# Designing a minibinder against a Sphingomonas DUF6894 family protein

The target was a DUF6894 family protein from Sphingomonas, or possibly one domain of it.

Target sequence: MAIFFTHIMTANGLIADPEGQHFPTLEDACAATEVSARHLVADAIRNGENRVTLEFQIEDKFGVRLAILPVDAKITGGNCIPTK

Starting binder: MSVEELSEKELRRLAKKVAKELLKEARKDGMSREEAKVHARHKFRGLLHPDNLKRIAKNPKNSPEIRAMARVLLKNPEKKEKIIEEIFREVLQ

Predicted complex (target, then binder):
Amino acid sequence: MAIFFTHIMTANGLIADPEGQHFPTLEDACAATEVSARHLVADAIRNGENRVTLEFQIEDKFGVRLAILPVDAKITGGNCIPTK
Amino acid sequence: MSVEELSEKELRRLAKKVAKELLKEARKDGMSREEAKVHARHKFRGLLHPDNLKRIAKNPKNSPEIRAMARVLLKNPEKKEKIIEEIFREVLQ
Repeated sequence: MAIFFTHIMTANGLIADPEGQHFPTLEDACAATEVSARHLVADAIRNGENRVTLEFQIEDKFGVRLAILPVDAKITGGNCIPTK
Repeated sequence: MSVEELSEKELRRLAKKVAKELLKEARKDGMSREEAKVHARHKFRGLLHPDNLKRIAKNPKNSPEIRAMARVLLKNPEKKEKIIEEIFREVLQ
């Protein structure tokens, strides 16, 4: 069991994780982040966004970068294109 | 004009309400209990970003209480961090 700090870099700046969360392994922390990222993207799309860009940054308690999860999700043609 | 200062007790109550709604929404989306906690932590921290607090405070669809909470948290970063710590421990752990 180790503590991991998962920060989120967005277009509007960094959303820091001041408290962290315990997982058995880095792999477990990454897996949980992946699930959350997919739901965050889905929610943004449902709310009318056509593109979501985020980067989750997983660190240890010393601030050492252990992993990142880059997210760049887009729907093509979220609006109708009239044809003749 | 909103009341400029909510009591610390009211801030905690409103923050818990928001966190519980985020958790409920995540479970409705099909996440497991543990997945929903991680997700709700991410969303809760995101909602408390200053840009989002400004949007919350200005949105007339939000209740006066929620708008007042957003204004207090914008003005008081130390209270915000204390609330995040408490909600993570008590609701989202």

All structures and binding changes described here were predicted by computation, and none was measured.

## Helices 2 and 5 of the binder

The first mutant put serine in place of Glu35 and histidine in place of Phe88, and was a poorer predicted binder than the starting design, the initial reference. Glu35, in helix 2, had rested against the target's Val35, and Phe88, in helix 5, against its Glu19. Smaller side chains may have weakened either contact, but the mutant could not be placed reliably on the target.

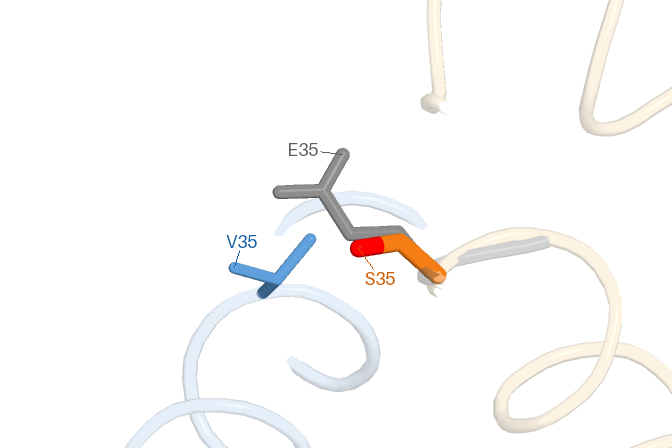
Serine in place of Glu35 beside target Val35, overlaid on the reference pose, with the old side chain gray, the new one orange and target residues blue. In every panel, a dashed line is a polar contact in that particular model; a bond that most other predictions lack is treated as absent in the text.

With proline in place of Arg45 and glycine in place of Phe88, computed binding went down, and the pose was again uncertain. Arg45 had hydrogen-bonded to the target backbone at Thr6, Ile15 and Ala16. Proline cannot donate such bonds, and both new residues tend to destabilize helices, so either could have been responsible.

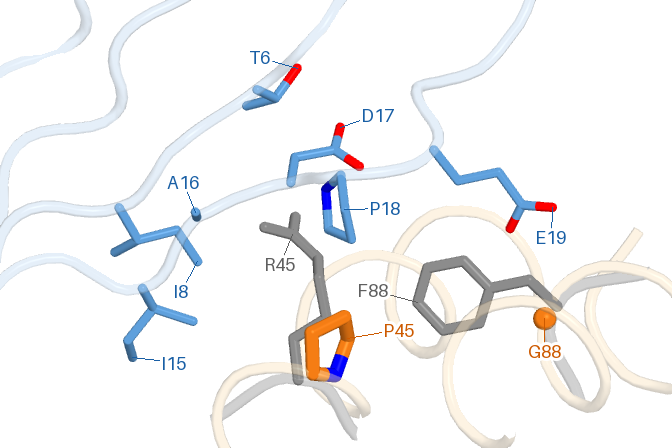
Proline in place of Arg45 and glycine in place of Phe88, overlaid on the reference pose near target Thr6 and Ile15 to Glu19.

Proline in place of Gly46, on its own, also gave a poorer predicted binder. The glycine had only grazed the target's Ile15, so there was little contact to lose. No dependable pose emerged, and distortion of helix 2 was a plausible cause.

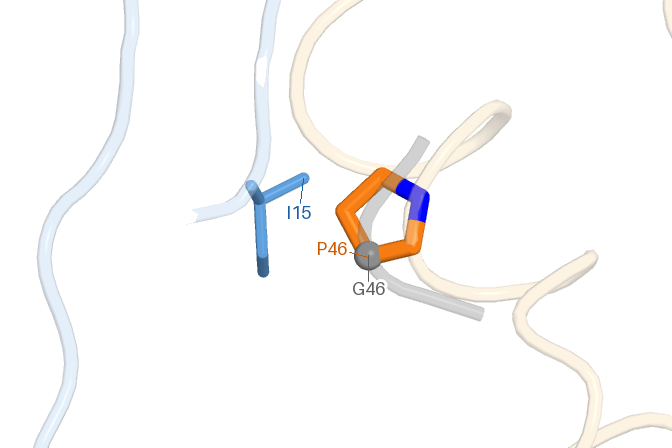
Proline in place of Gly46, near target Ile15.

Computed binding went up with serine in place of Ala40 and asparagine in place of Ile84, and this mutant became the reference. Position 40 made no lasting target contact before or after. Asn84 hydrogen-bonded to the target's Glu19, which isoleucine's side chain could not do. The binder's Arg41 also traded packing on target Gln21 for salt bridges with Asp17 and Glu19. Better pairing with this acidic loop may explain the gain, though neither substitution was tested alone.

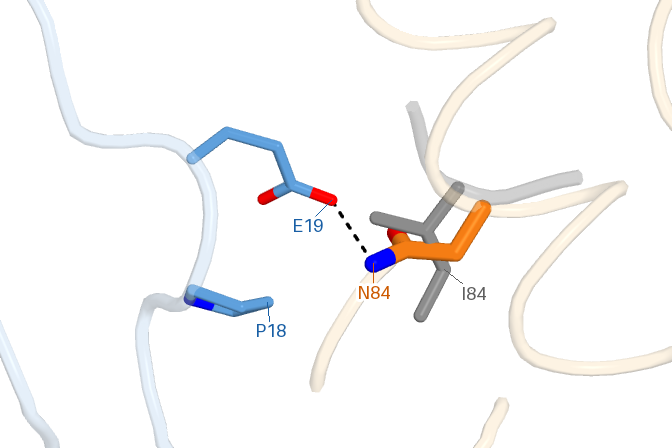
Asparagine in place of Ile84, beside target Pro18 and Glu19.

Aspartate in place of His42, with phenylalanine in place of Asn84, made a far poorer predicted binder with no reliable pose. His42 had packed against the target's Ile8 and Phe56 and hydrogen-bonded to its Ser36. A short, charged side chain would probably suit that largely nonpolar site badly, and phenylalanine could not keep Asn84's hydrogen bond.

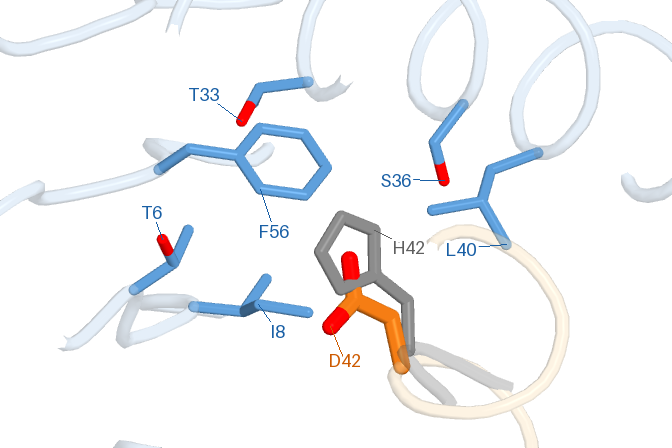
Aspartate in place of His42, overlaid on the reference pose among target Ile8, Thr33, Ser36, Leu40 and Phe56.

## Around the target's Ile15 to Glu19

The mutant with leucine in place of Arg45 and glycine in place of Asp51 was a better predicted binder, and both substitutions were kept. Leu45 still lay against the target's Asp17 but lacked arginine's backbone hydrogen bonds, which were evidently dispensable. Position 51, in helix 3, gave up a marginal contact with target Asn12. Elsewhere, the binder's Arg41 regained packing on target Gln21, and its Glu85 settled against Glu19. These shifts did not clearly explain the gain.

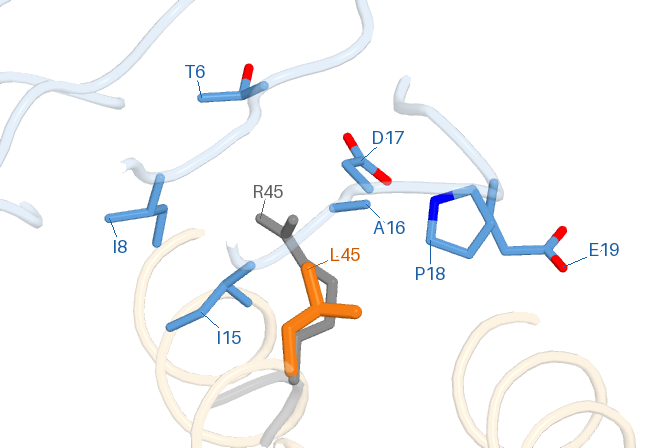
Leucine in place of Arg45, near target Thr6, Ile8 and Ile15 to Glu19.

Proline in place of Phe88 raised computed binding again and gave the next reference. Position 88 lost its contact with the target's Glu19, but the binder's Arg89 formed a salt bridge there. Farther away, the binder's His49 packed on target Gly13 and its Asn52 hydrogen-bonded to Asn12. Proline may have reshaped helix 5, letting a positive charge reach the glutamate.

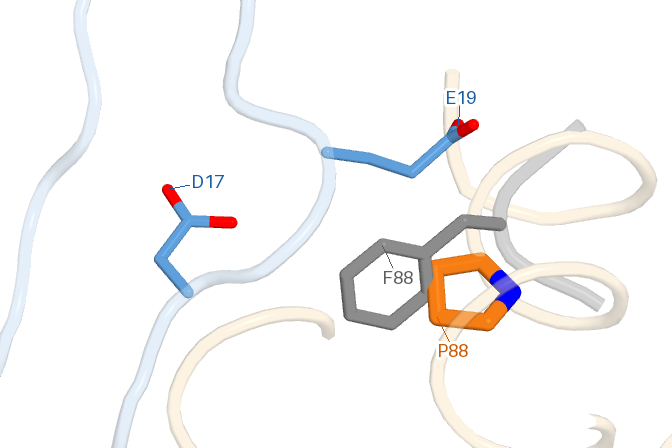
Proline in place of Phe88, near target Asp17 and Glu19.

## The Asn12 loop and the surrounding surface

Computed binding fell sharply with methionine in place of His49, in the loop after helix 2. Methionine touched the target's Asn12, Gly13 and Ile15 but lost histidine's hydrogen bond to the Asn12 backbone. The binder also lost Asn52's bond to Asn12, Leu45's packing on Asp17 and Asp29's salt bridge with target Arg46. Such scattered losses suggested that the whole binder sat differently.

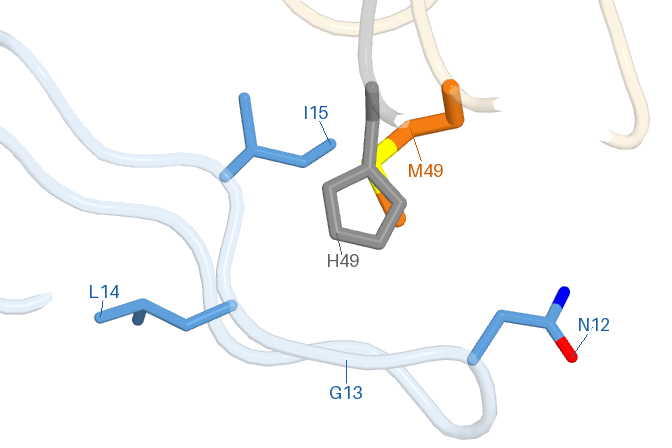
Methionine in place of His49, beside target Asn12, Gly13, Leu14 and Ile15.

Methionine in place of Leu45 and glutamine in place of Gly46 produced a much poorer predicted binder. Met45 reached the target's Ile8 and Ile15 as well as Asp17, Gln46 packed on Ile15, and the binder's Asn84 met target Pro18. However, His49 left target Gly13 and Asn52 lost its bond to Asn12. The longer side chains may have gained local packing by displacing the neighboring loop.

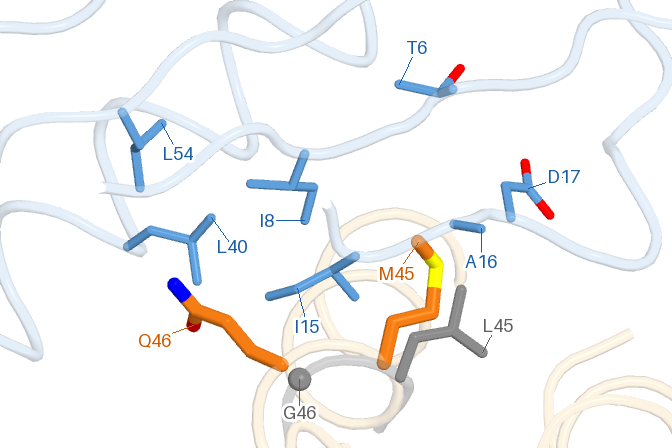
Methionine in place of Leu45 and glutamine in place of Gly46, near target Ile8, Ile15, Asp17 and Leu40.

With lysine in place of both Asn52 and Arg89, computed binding went down. Lys52 only brushed the target's Asn12, where asparagine had made a hydrogen bond, and Lys89 scarcely reached Glu19. Keeping the positive charge at position 89 did not preserve the salt bridge, perhaps because arginine's longer reach was needed.

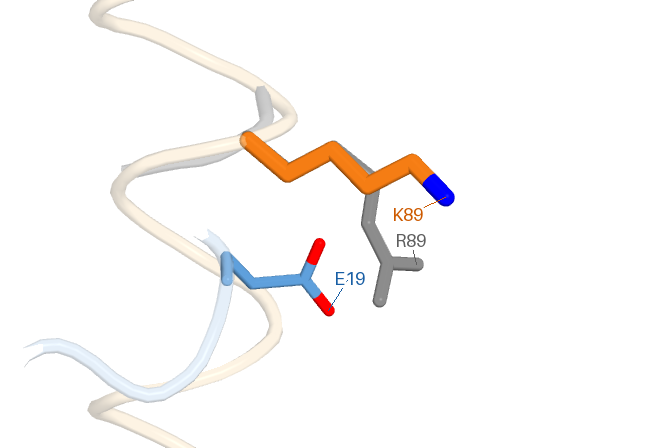
Lysine in place of Arg89, beside target Glu19.

A far poorer predicted binder came from glutamate in place of Arg41 and glutamine in place of Leu45. Arg41 had formed a salt bridge with the target's Asp17, bonded to the Gly20 backbone and packed on Gln21, while Leu45 had leaned on Asp17. Reversing the charge beside an acidic loop would be expected to cause repulsion, although no trustworthy pose was available to check this.

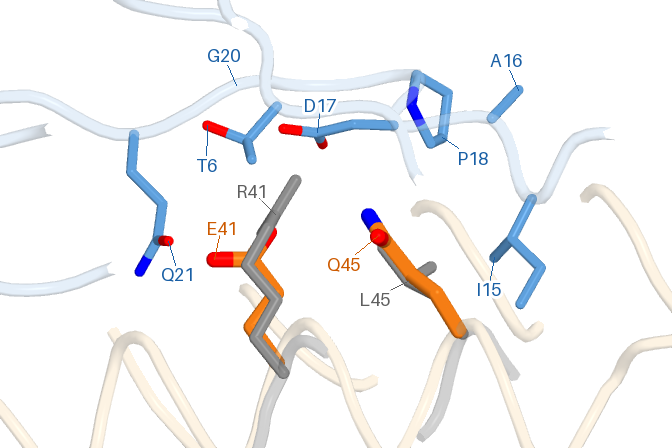
Glutamate in place of Arg41 and glutamine in place of Leu45, overlaid on the reference pose near target Asp17, Gly20 and Gln21.

The next mutant carried alanine in place of Lys43, proline in place of His49, lysine in place of Pro50 and glutamate in place of Arg55, and its computed binding dropped steeply. Lys43 had packed on the target's Leu40 and paired with its Asp43, and His49 had held the Asn12 loop. Pro50 and Arg55 had made no stable target contacts. With the pose unresolved, the loss could not be assigned to one substitution.

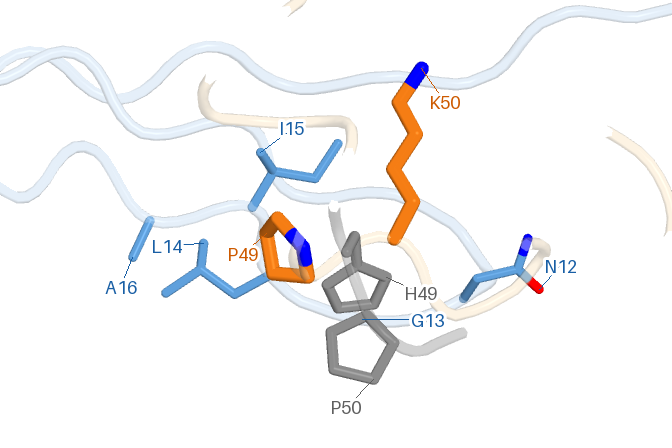
Proline in place of His49 and lysine in place of Pro50, overlaid on the reference pose near target Asn12 to Ala16.

Arginine in place of His49, together with methionine in place of Glu85, was also a much poorer predicted binder. The local contacts looked favorable: Arg49 kept the bond to the target's Asn12 backbone and added one to Thr10, while Met85 packed on target Pro18 and removed a negative charge near Glu19. Yet the binder's Asn52 again lost its bond to Asn12, possibly because a long side chain at position 49 pushed it away.

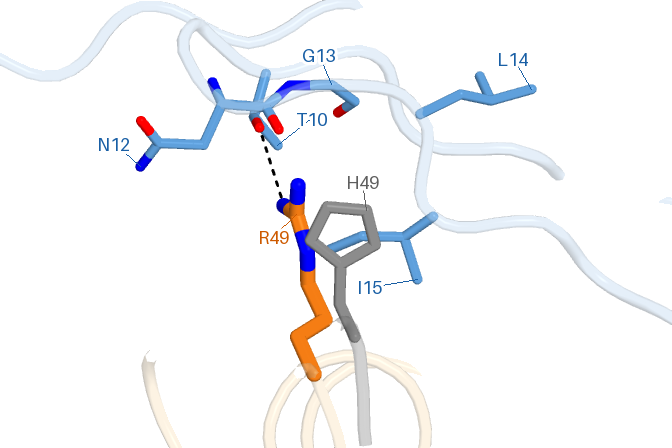
Arginine in place of His49, near target Thr10 and Asn12 to Ile15.

## Between the target's Ile8, Ile15 and Leu40

Serine in place of Glu34, leucine in place of Gly46, isoleucine in place of His49 and lysine in place of Asn84 together made a better predicted binder, which became the reference. Position 34 stayed out of steady contact. Leu46 reached the target's Ile8 and Leu40, a nonpolar patch that glycine had left untouched. Ile49 gave up histidine's hydrogen bond but packed on target Thr10, Asn12 and Ile15, and Asn52 kept its own bond. Lys84, where asparagine had by then only skimmed target Pro18, lay along Ile15 and Pro18 and bonded to the Ala16 backbone. The binder's His42 and Leu45 also gained packing, on target Thr33 and Ile15 respectively. A closer overall fit probably helped, but no substitution could be credited alone.

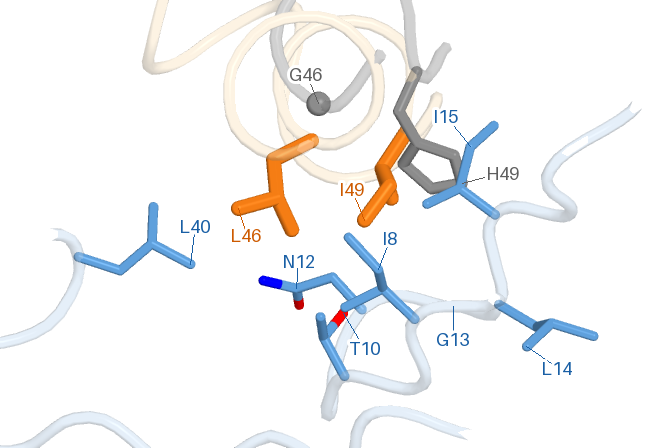
Isoleucine in place of His49 and leucine in place of Gly46, among target Ile8, Thr10, Asn12, Ile15 and Leu40.

Computed binding went far down with valine in place of Leu46 and methionine in place of Ile49. The shorter valine touched the target's Ile15 instead of Ile8 and Leu40, and methionine lost Thr10. The binder's Asn52 came away from target Asn12, and its Lys61 from the Asn47 backbone. Both new residues were hydrophobic, so shape seemed to matter as well as chemistry.

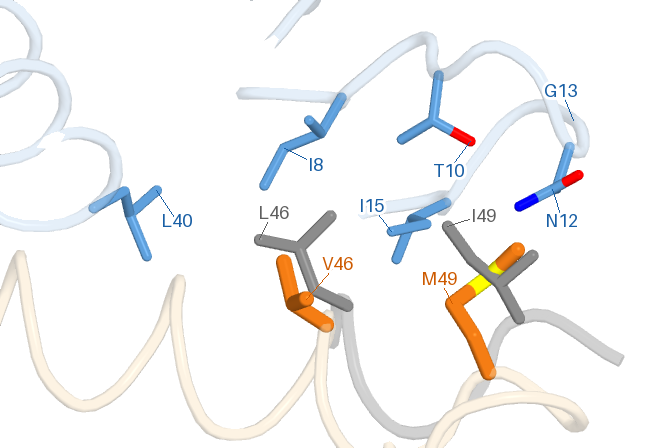
Methionine in place of Ile49 and valine in place of Leu46, near target Ile8, Thr10, Asn12, Ile15 and Leu40.

Valine in place of Glu35, glutamine in place of Arg41, proline in place of Lys84 and glutamine in place of Leu92 gave a far poorer predicted binder. The valine added packing on target Ala32, but neutral Gln41 lost arginine's interactions and only grazed Asp17 and Pro18. Positions 84 and 92 lost contact, and the binder's Asp29 and Asn52 lost their bonds to target Arg46 and Asn12. New contacts from the binder's Lys37 to Gln21 and Arg55 to Glu49 apparently did not compensate.

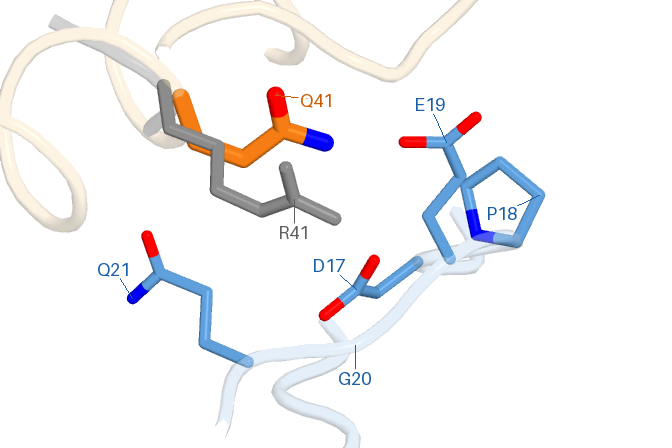
Glutamine in place of Arg41, beside target Asp17 to Gln21.

## What the target wants from a binder

The best design was the reference carrying Ser34, Ser40, Leu45, Leu46, Ile49, Gly51, Lys84 and Pro88. It was a far better predicted binder than the start, with a confidently modelled interface.

Final binder: MSVEELSEKELRRLAKKVAKELLKEARKDGMSRSEAKVHSRHKFLLLLIPGNLKRIAKNPKNSPEIRAMARVLLKNPEKKEKIKEEIPREVLQ

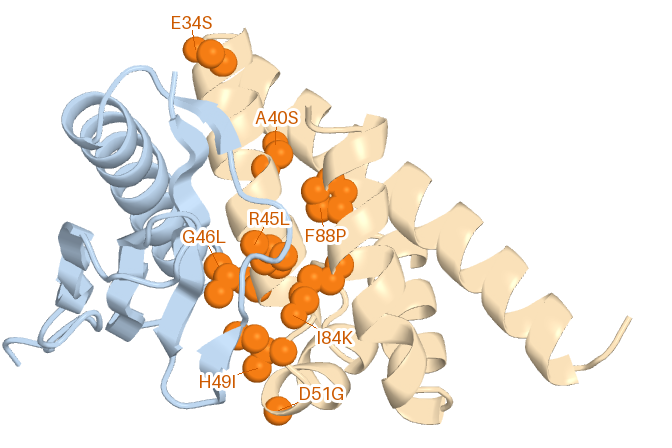
The final complex, with the target pale blue, the binder pale orange and side chains that differ from the start as orange spheres.

The predictions favored a helix 2 that covered the target's nonpolar surface: Val38 against Phe23 and Ala32, His42 against Ile8 and Phe56, Leu45 against Ile15, and Leu46 against Ile8 and Leu40. The binder's His39 and His42 added hydrogen bonds to target Ser36. At the Asn12 loop, the favored pairing was a compact, branched Ile49 with a hydrogen-bonding Asn52.

Around this core, the predictions favored complementary charges: the binder's Arg41 and Arg89 for target Asp17 and Glu19, its Lys43 for Asp43, and its Asp29 for Arg46. Lys84 supplied a long side chain able to both pack and bond to the target backbone.

They argued against proline at binder positions 45 and 46, acidic residues at 41 and 42, and long, flexible methionine or arginine at 49, although most of these were tested only in combination. Added local contacts repeatedly accompanied poorer predicted binding when Asn52 lost its hold on the target's Asn12.